The target is dTDP-4-dehydrorhamnose 3,5-epimerase, a bacterial enzyme of the pathway that makes dTDP-L-rhamnose. The site is a patch of β-strands and neighbouring loops, and the binder is a 119-residue nanobody.

Target sequence: MMKIVATAIPGCYQIITDIRRDDRGSFVKVFHEDIFREHGLATDFREEYYSTSQRNVIRGLHFQTPPHDHAKLVYCTHGAVMDVALDLRKGSPMYGQHITLELSAENGHMLYLPAGLAHGFCSLSDQSLMVYKVTTTYAPNNDGGVLWNSAGIAWPVQDPVMSPRDGTFPALAAFDSPFVYAANAGAGA

Starting nanobody: EVQLVESGGGLVQPGGSLRLSCAASGFTLSDYWMSWVRQAPGKGLEWIGRIFTSGVTDYNPSLQSLVTISRDNSKNTLYLQMNSLRAEDTATYYCARISTLGGGGFAYWGQGTTVTVSS

Numbering is sequential along each chain, with no antibody scheme applied. All structures and changes in binding here come from computation, not experiment.

In the starting model, Trp33 of the binder's CDR1 lies across the target's strands at Met82, Thr100, Leu101 and Glu102. CDR2 runs from target Glu102 to the loops bearing Leu124, Ala154 and Pro156, while CDR3 reaches target Thr7, Ala8 and Gln14. Each mutant is built on the running best and compared with it.

## Mutant 1: p.Thr53Ser

With p.Thr53Ser, predicted affinity for the target is maintained. Binder Thr53, in CDR2, hydrogen-bonds to target Glu102 through both its backbone and its hydroxyl. Serine keeps only the backbone bond, which suggests that the threonine side chain brings little net benefit. The starting design remains the running best.

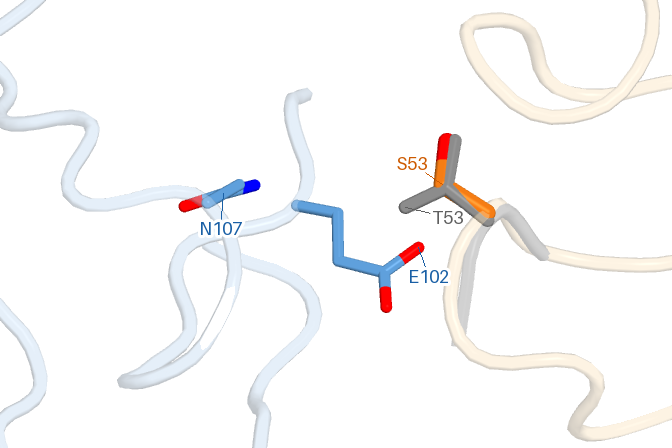
The p.Thr53Ser edit beside target Glu102 and Asn107, with the old side chain in gray, the new one in orange and target residues in blue. Throughout, dashed lines are the polar contacts of just the one model drawn; the text counts only contacts that most of the models share.

## Mutant 2: p.Arg50Phe

The p.Arg50Phe variant is likely to bind far less avidly than the running best. Arg50, in the binder's CDR2, donates a hydrogen bond to the backbone of target Ala154. A phenyl ring has no donor to offer, which may be why the mutant cannot be placed reliably on the target. Arg50 stays.

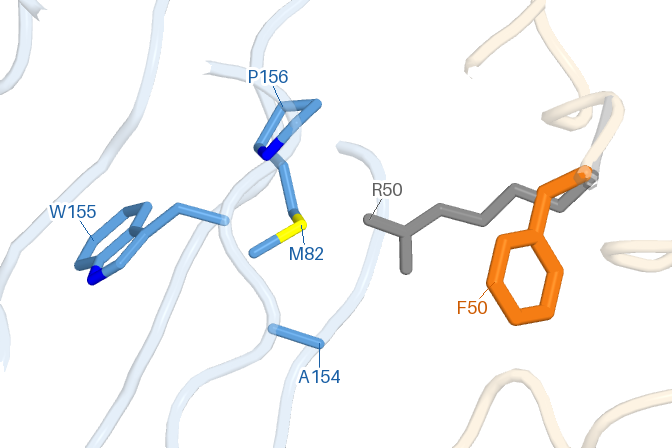
The p.Arg50Phe edit, overlaid on the earlier pose, near target Met82, Ala154, Trp155 and Pro156.

## Mutant 3: p.Thr53Gly

In this binder, p.Thr53Gly is predicted to boost binding. Glycine gives up the side-chain hydrogen bond to target Glu102 and keeps the backbone one, so no new contact explains the gain. Perhaps a hydroxyl here, whether on threonine or serine, costs more to accommodate and desolvate than it repays. Gly53 is carried forward.

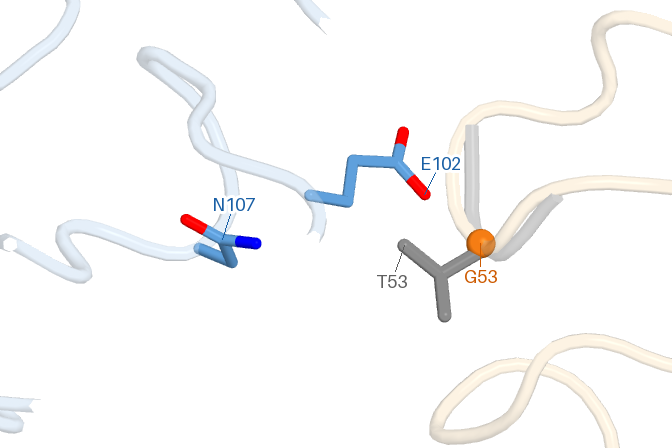
The p.Thr53Gly edit beside target Glu102 and Asn107.

## Mutant 4: p.Ser54Lys

Let's talk about p.Ser54Lys, which is expected to hurt binding badly. In CDR2, binder Ser54 engages target Glu102 through backbone and side-chain hydrogen bonds, whereas the lysine mutant has no dependable docking geometry. Lysine looks attractive next to a glutamate, but it is probably too long for such a close approach. Ser54 is kept.

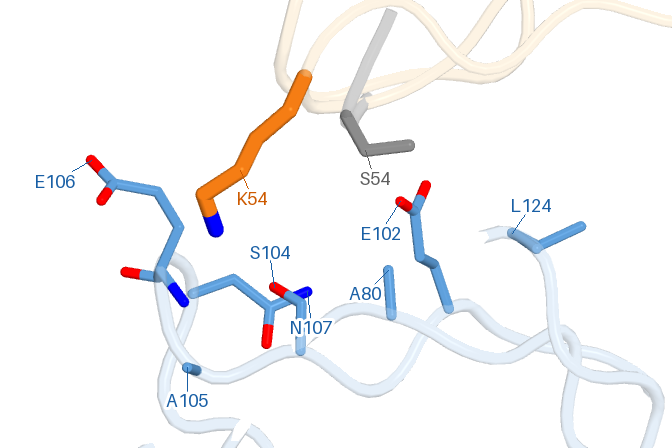
The p.Ser54Lys edit, overlaid on the earlier pose, among target residues including Ala80, Glu102, Glu106 and Leu124.

## Mutant 5: p.Gly53Ala

Next is p.Gly53Ala, and computed affinity holds about level. The backbone hydrogen bond from this CDR2 position to target Glu102 survives the added methyl. Since alanine does about as well, glycine's advantage over threonine seems to come from being small and free of a hydroxyl, more than from its flexibility. The running best retains Gly53.

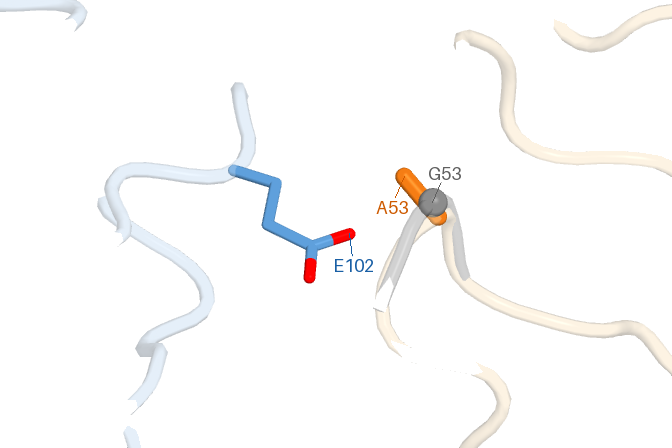
The p.Gly53Ala edit next to target Glu102.

## Mutant 6: p.Ala107Asp

The p.Ala107Asp variant is predicted to bind more avidly than the running best. Binder position 107 lies in CDR3, and neither alanine nor aspartate makes a persistent contact with the target, so the contacts do not explain the result. An effect on loop conformation or overall charge is possible. Asp107 joins Gly53 in the running best.

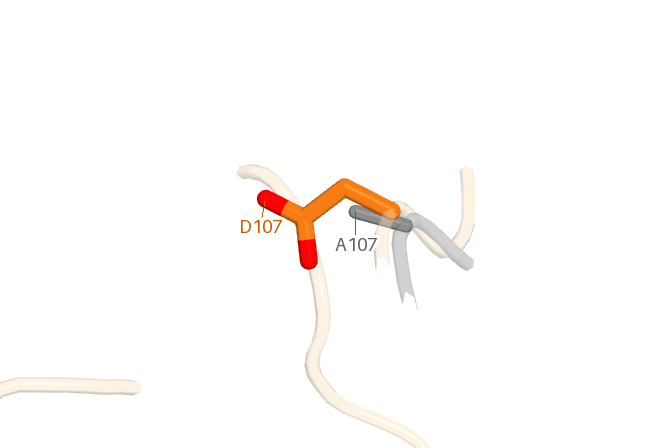
The p.Ala107Asp edit, with no target residue close enough to be drawn.

## Mutant 7: p.Val56Lys

In this binder, p.Val56Lys sharply reduces predicted binding. Val56 of CDR2 rests against target Leu124, a simple hydrophobic pairing. With lysine, no convincing complex emerges. A positive charge plausibly sits poorly beside that leucine, especially with target Arg55 nearby. The edit is dropped.

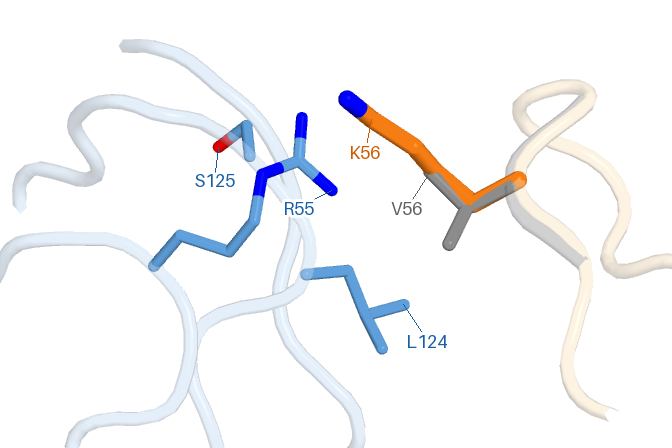
The p.Val56Lys edit, overlaid on the earlier pose, near target Arg55, Leu124 and Ser125.

## Mutant 8: p.Arg50Ile

Consider p.Arg50Ile, which does severe harm to modelled binding. Isoleucine cannot reproduce the hydrogen bond from binder Arg50 to the backbone of target Ala154, and the nanobody's placement becomes uncertain. An aromatic and an aliphatic replacement now fare alike, suggesting that hydrophobic surface is no substitute for arginine's reach and polar tip. Arg50 remains.

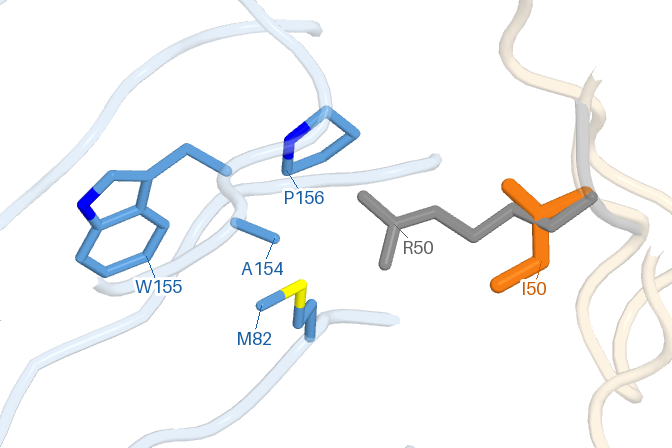
The p.Arg50Ile edit, overlaid on the earlier pose, near target Met82, Ala154, Trp155 and Pro156.

## Mutant 9: p.Leu101Glu

With p.Leu101Glu, predicted affinity worsens greatly. The binder's Leu101, in CDR3, nestles against target Thr7 and Gln14 and makes a main-chain hydrogen bond with the backbone of Ala8. Glutamate only grazes target Ala6, Thr7 and Ala8, and that bond is gone. Its carboxylate probably prefers solvent and draws the backbone out of position. Leucine is retained.

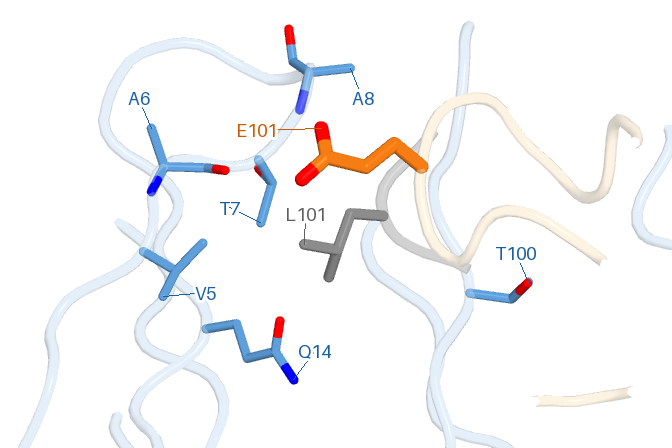
The p.Leu101Glu edit among target Val5, Ala6, Thr7, Ala8, Gln14 and Thr100.

## Mutant 10: p.Asp58Leu

The p.Asp58Leu variant is expected to bind much less avidly than the running best. Binder Asp58, in CDR2, leans on target Pro156. Leucine might seem a natural partner for a proline ring, yet the mutant has no well-defined binding mode. That contact alone does not explain the loss, though the carboxylate may help organize CDR2. Asp58 stays.

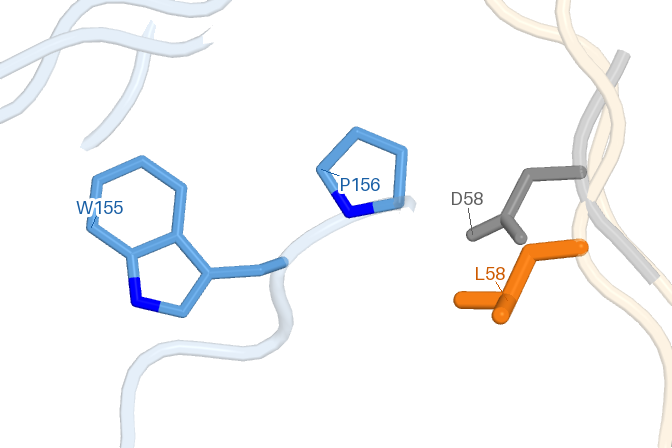
The p.Asp58Leu edit, overlaid on the earlier pose, beside target Trp155 and Pro156.

## Mutant 11: p.Leu101Ile

In this binder, p.Leu101Ile leaves predicted binding essentially unaltered. Isoleucine preserves the CDR3 packing against target Thr7 and Gln14 and the backbone bond with Ala8, and it also touches the target's own Leu101. Set beside the glutamate result, this suggests that aliphatic character matters more than where the side chain branches. The running best keeps leucine.

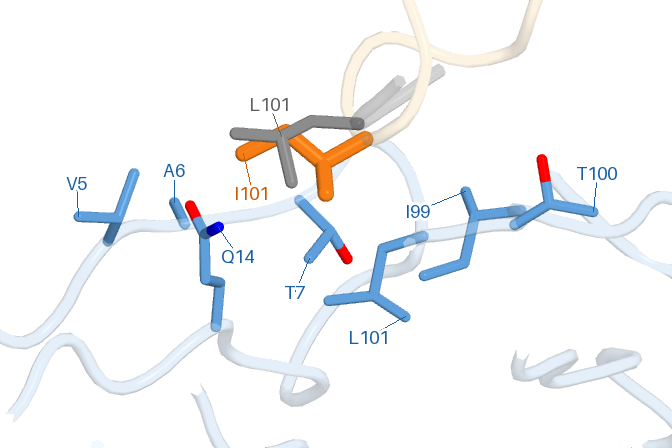
The p.Leu101Ile edit among target residues including Thr7, Gln14, Ile99 and Leu101.

## Mutant 12: p.Val56Tyr

Let's turn to p.Val56Tyr, which is predicted to help binding. Where valine at this CDR2 position meets only target Leu124, tyrosine spreads over Arg55, Leu124 and Pro156 and hydrogen-bonds to Asn56. The gain plausibly comes from a broad ring that bridges these target loops and adds a polar contact without lysine's charge. Tyr56 is carried forward with Gly53 and Asp107.

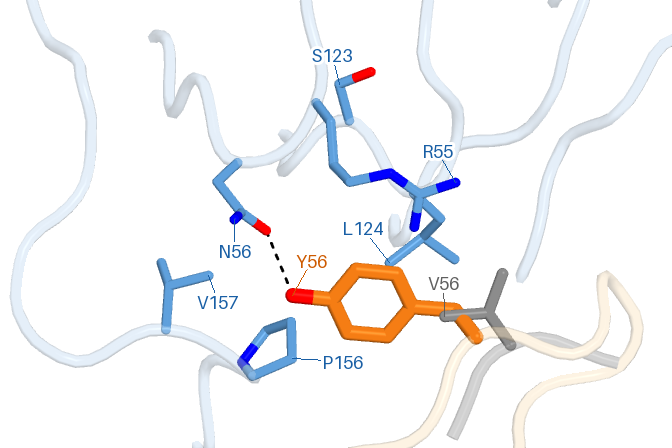
The p.Val56Tyr edit among target residues including Arg55, Asn56, Leu124 and Pro156.

## Mutant 13: p.Arg50Ile with Tyr56 present

Here p.Arg50Ile returns on the Tyr56 background, and computed affinity again falls steeply. The donor to the backbone of target Ala154 is removed, and the model offers no trustworthy orientation for the binder. The wider contacts of Tyr56 apparently cannot make up for the arginine, which is kept.

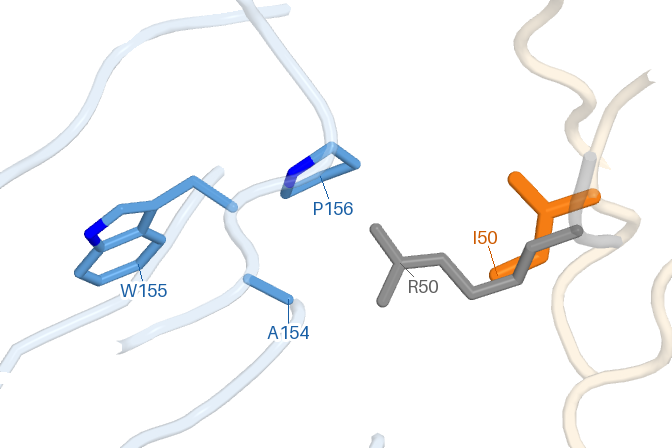
The p.Arg50Ile edit, overlaid on the earlier pose, beside target Ala154, Trp155 and Pro156.

## Mutant 14: p.Trp33Leu

The p.Trp33Leu variant is predicted to bind far less avidly than the running best. Trp33 of CDR1 covers target Met82, Thr100, Leu101 and Glu102 and hydrogen-bonds to that glutamate, which leucine merely brushes. The disturbance spreads: binder Phe52 trades target Pro156 for Glu102, and binder Leu101 loses target Gln14. The indole therefore seems to seat the neighbouring CDRs as well as its own. Trp33 stays.

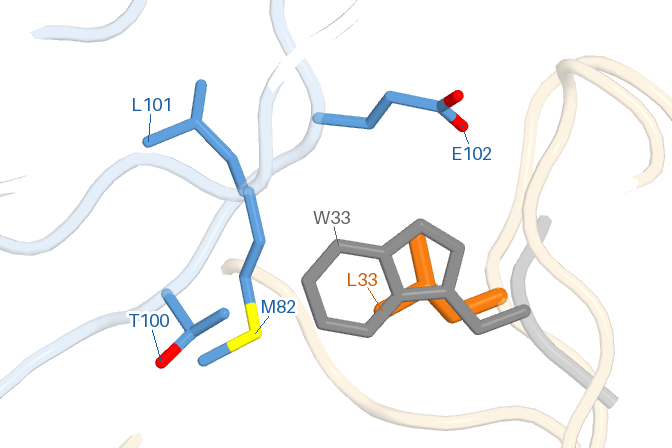
The p.Trp33Leu edit beside target Met82, Thr100, Leu101 and Glu102.

## Mutant 15: p.Phe52Leu

In this binder, p.Phe52Leu greatly reduces modelled binding. Phe52 of CDR2 sits against a hydrophobic cluster of target Met82, Leu124 and Pro156, and with leucine the complex cannot be modelled with confidence. Leucine is also nonpolar, so the size and flat face of the ring are probably what matter. Phe52 is retained.

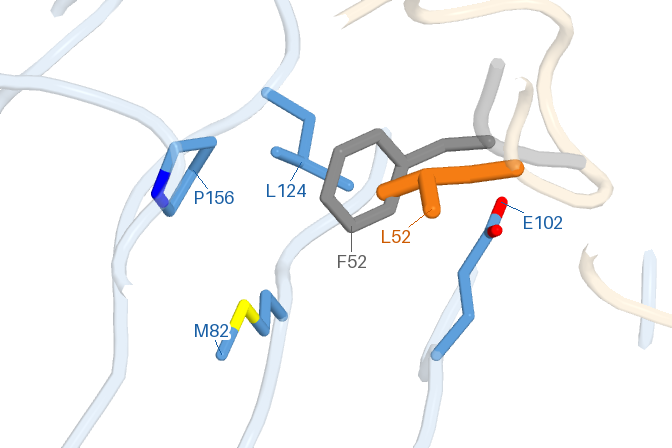
The p.Phe52Leu edit, overlaid on the earlier pose, near target Met82, Glu102, Leu124 and Pro156.

## What this target wants

The best design overall is mutant 12, carrying p.Thr53Gly/p.Val56Tyr/p.Ala107Asp. It is predicted to bind far better than the starting nanobody, and its interface is modelled with confidence.

Final nanobody: EVQLVESGGGLVQPGGSLRLSCAASGFTLSDYWMSWVRQAPGKGLEWIGRIFGSGYTDYNPSLQSLVTISRDNSKNTLYLQMNSLRAEDTATYYCARISTLGGGGFDYWGQGTTVTVSS

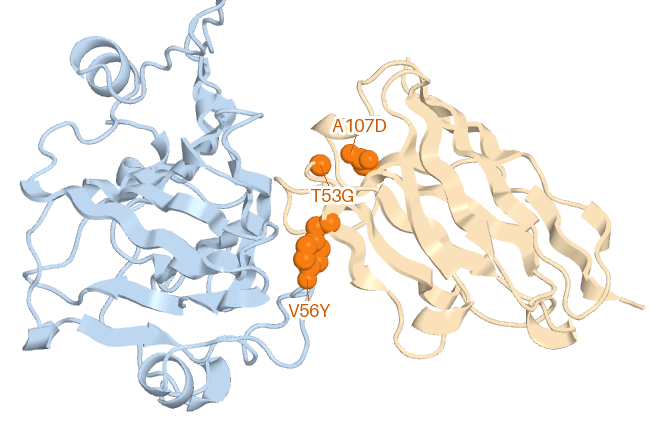
The whole final complex, with the target in pale blue, the binder in pale orange and the side chains that differ from the start as orange spheres.

The predictions favor an aromatic core on the binder: Trp33 across the target's strands at Met82 and Thr100 to Glu102, Phe52 against Met82, Leu124 and Pro156, and Tyr56 extending to Arg55 and Asn56. Around it, they favor binder Arg50 as a donor to the backbone of target Ala154, and binder Asp58 beside target Pro156.

Facing target Glu102, the preference is for small binder residues that can bond through their backbone, with glycine or alanine at 53 and serine at 54. In CDR3, leucine or isoleucine at 101 suits the patch at target Thr7, Ala8 and Gln14, and aspartate is favored over alanine at 107 for reasons the contacts leave open.

The changes to avoid, on these predictions, are shrinking binder Trp33 or Phe52 to leucine, making Arg50 or Asp58 hydrophobic, and introducing lysine at 54 or 56 or glutamate at 101.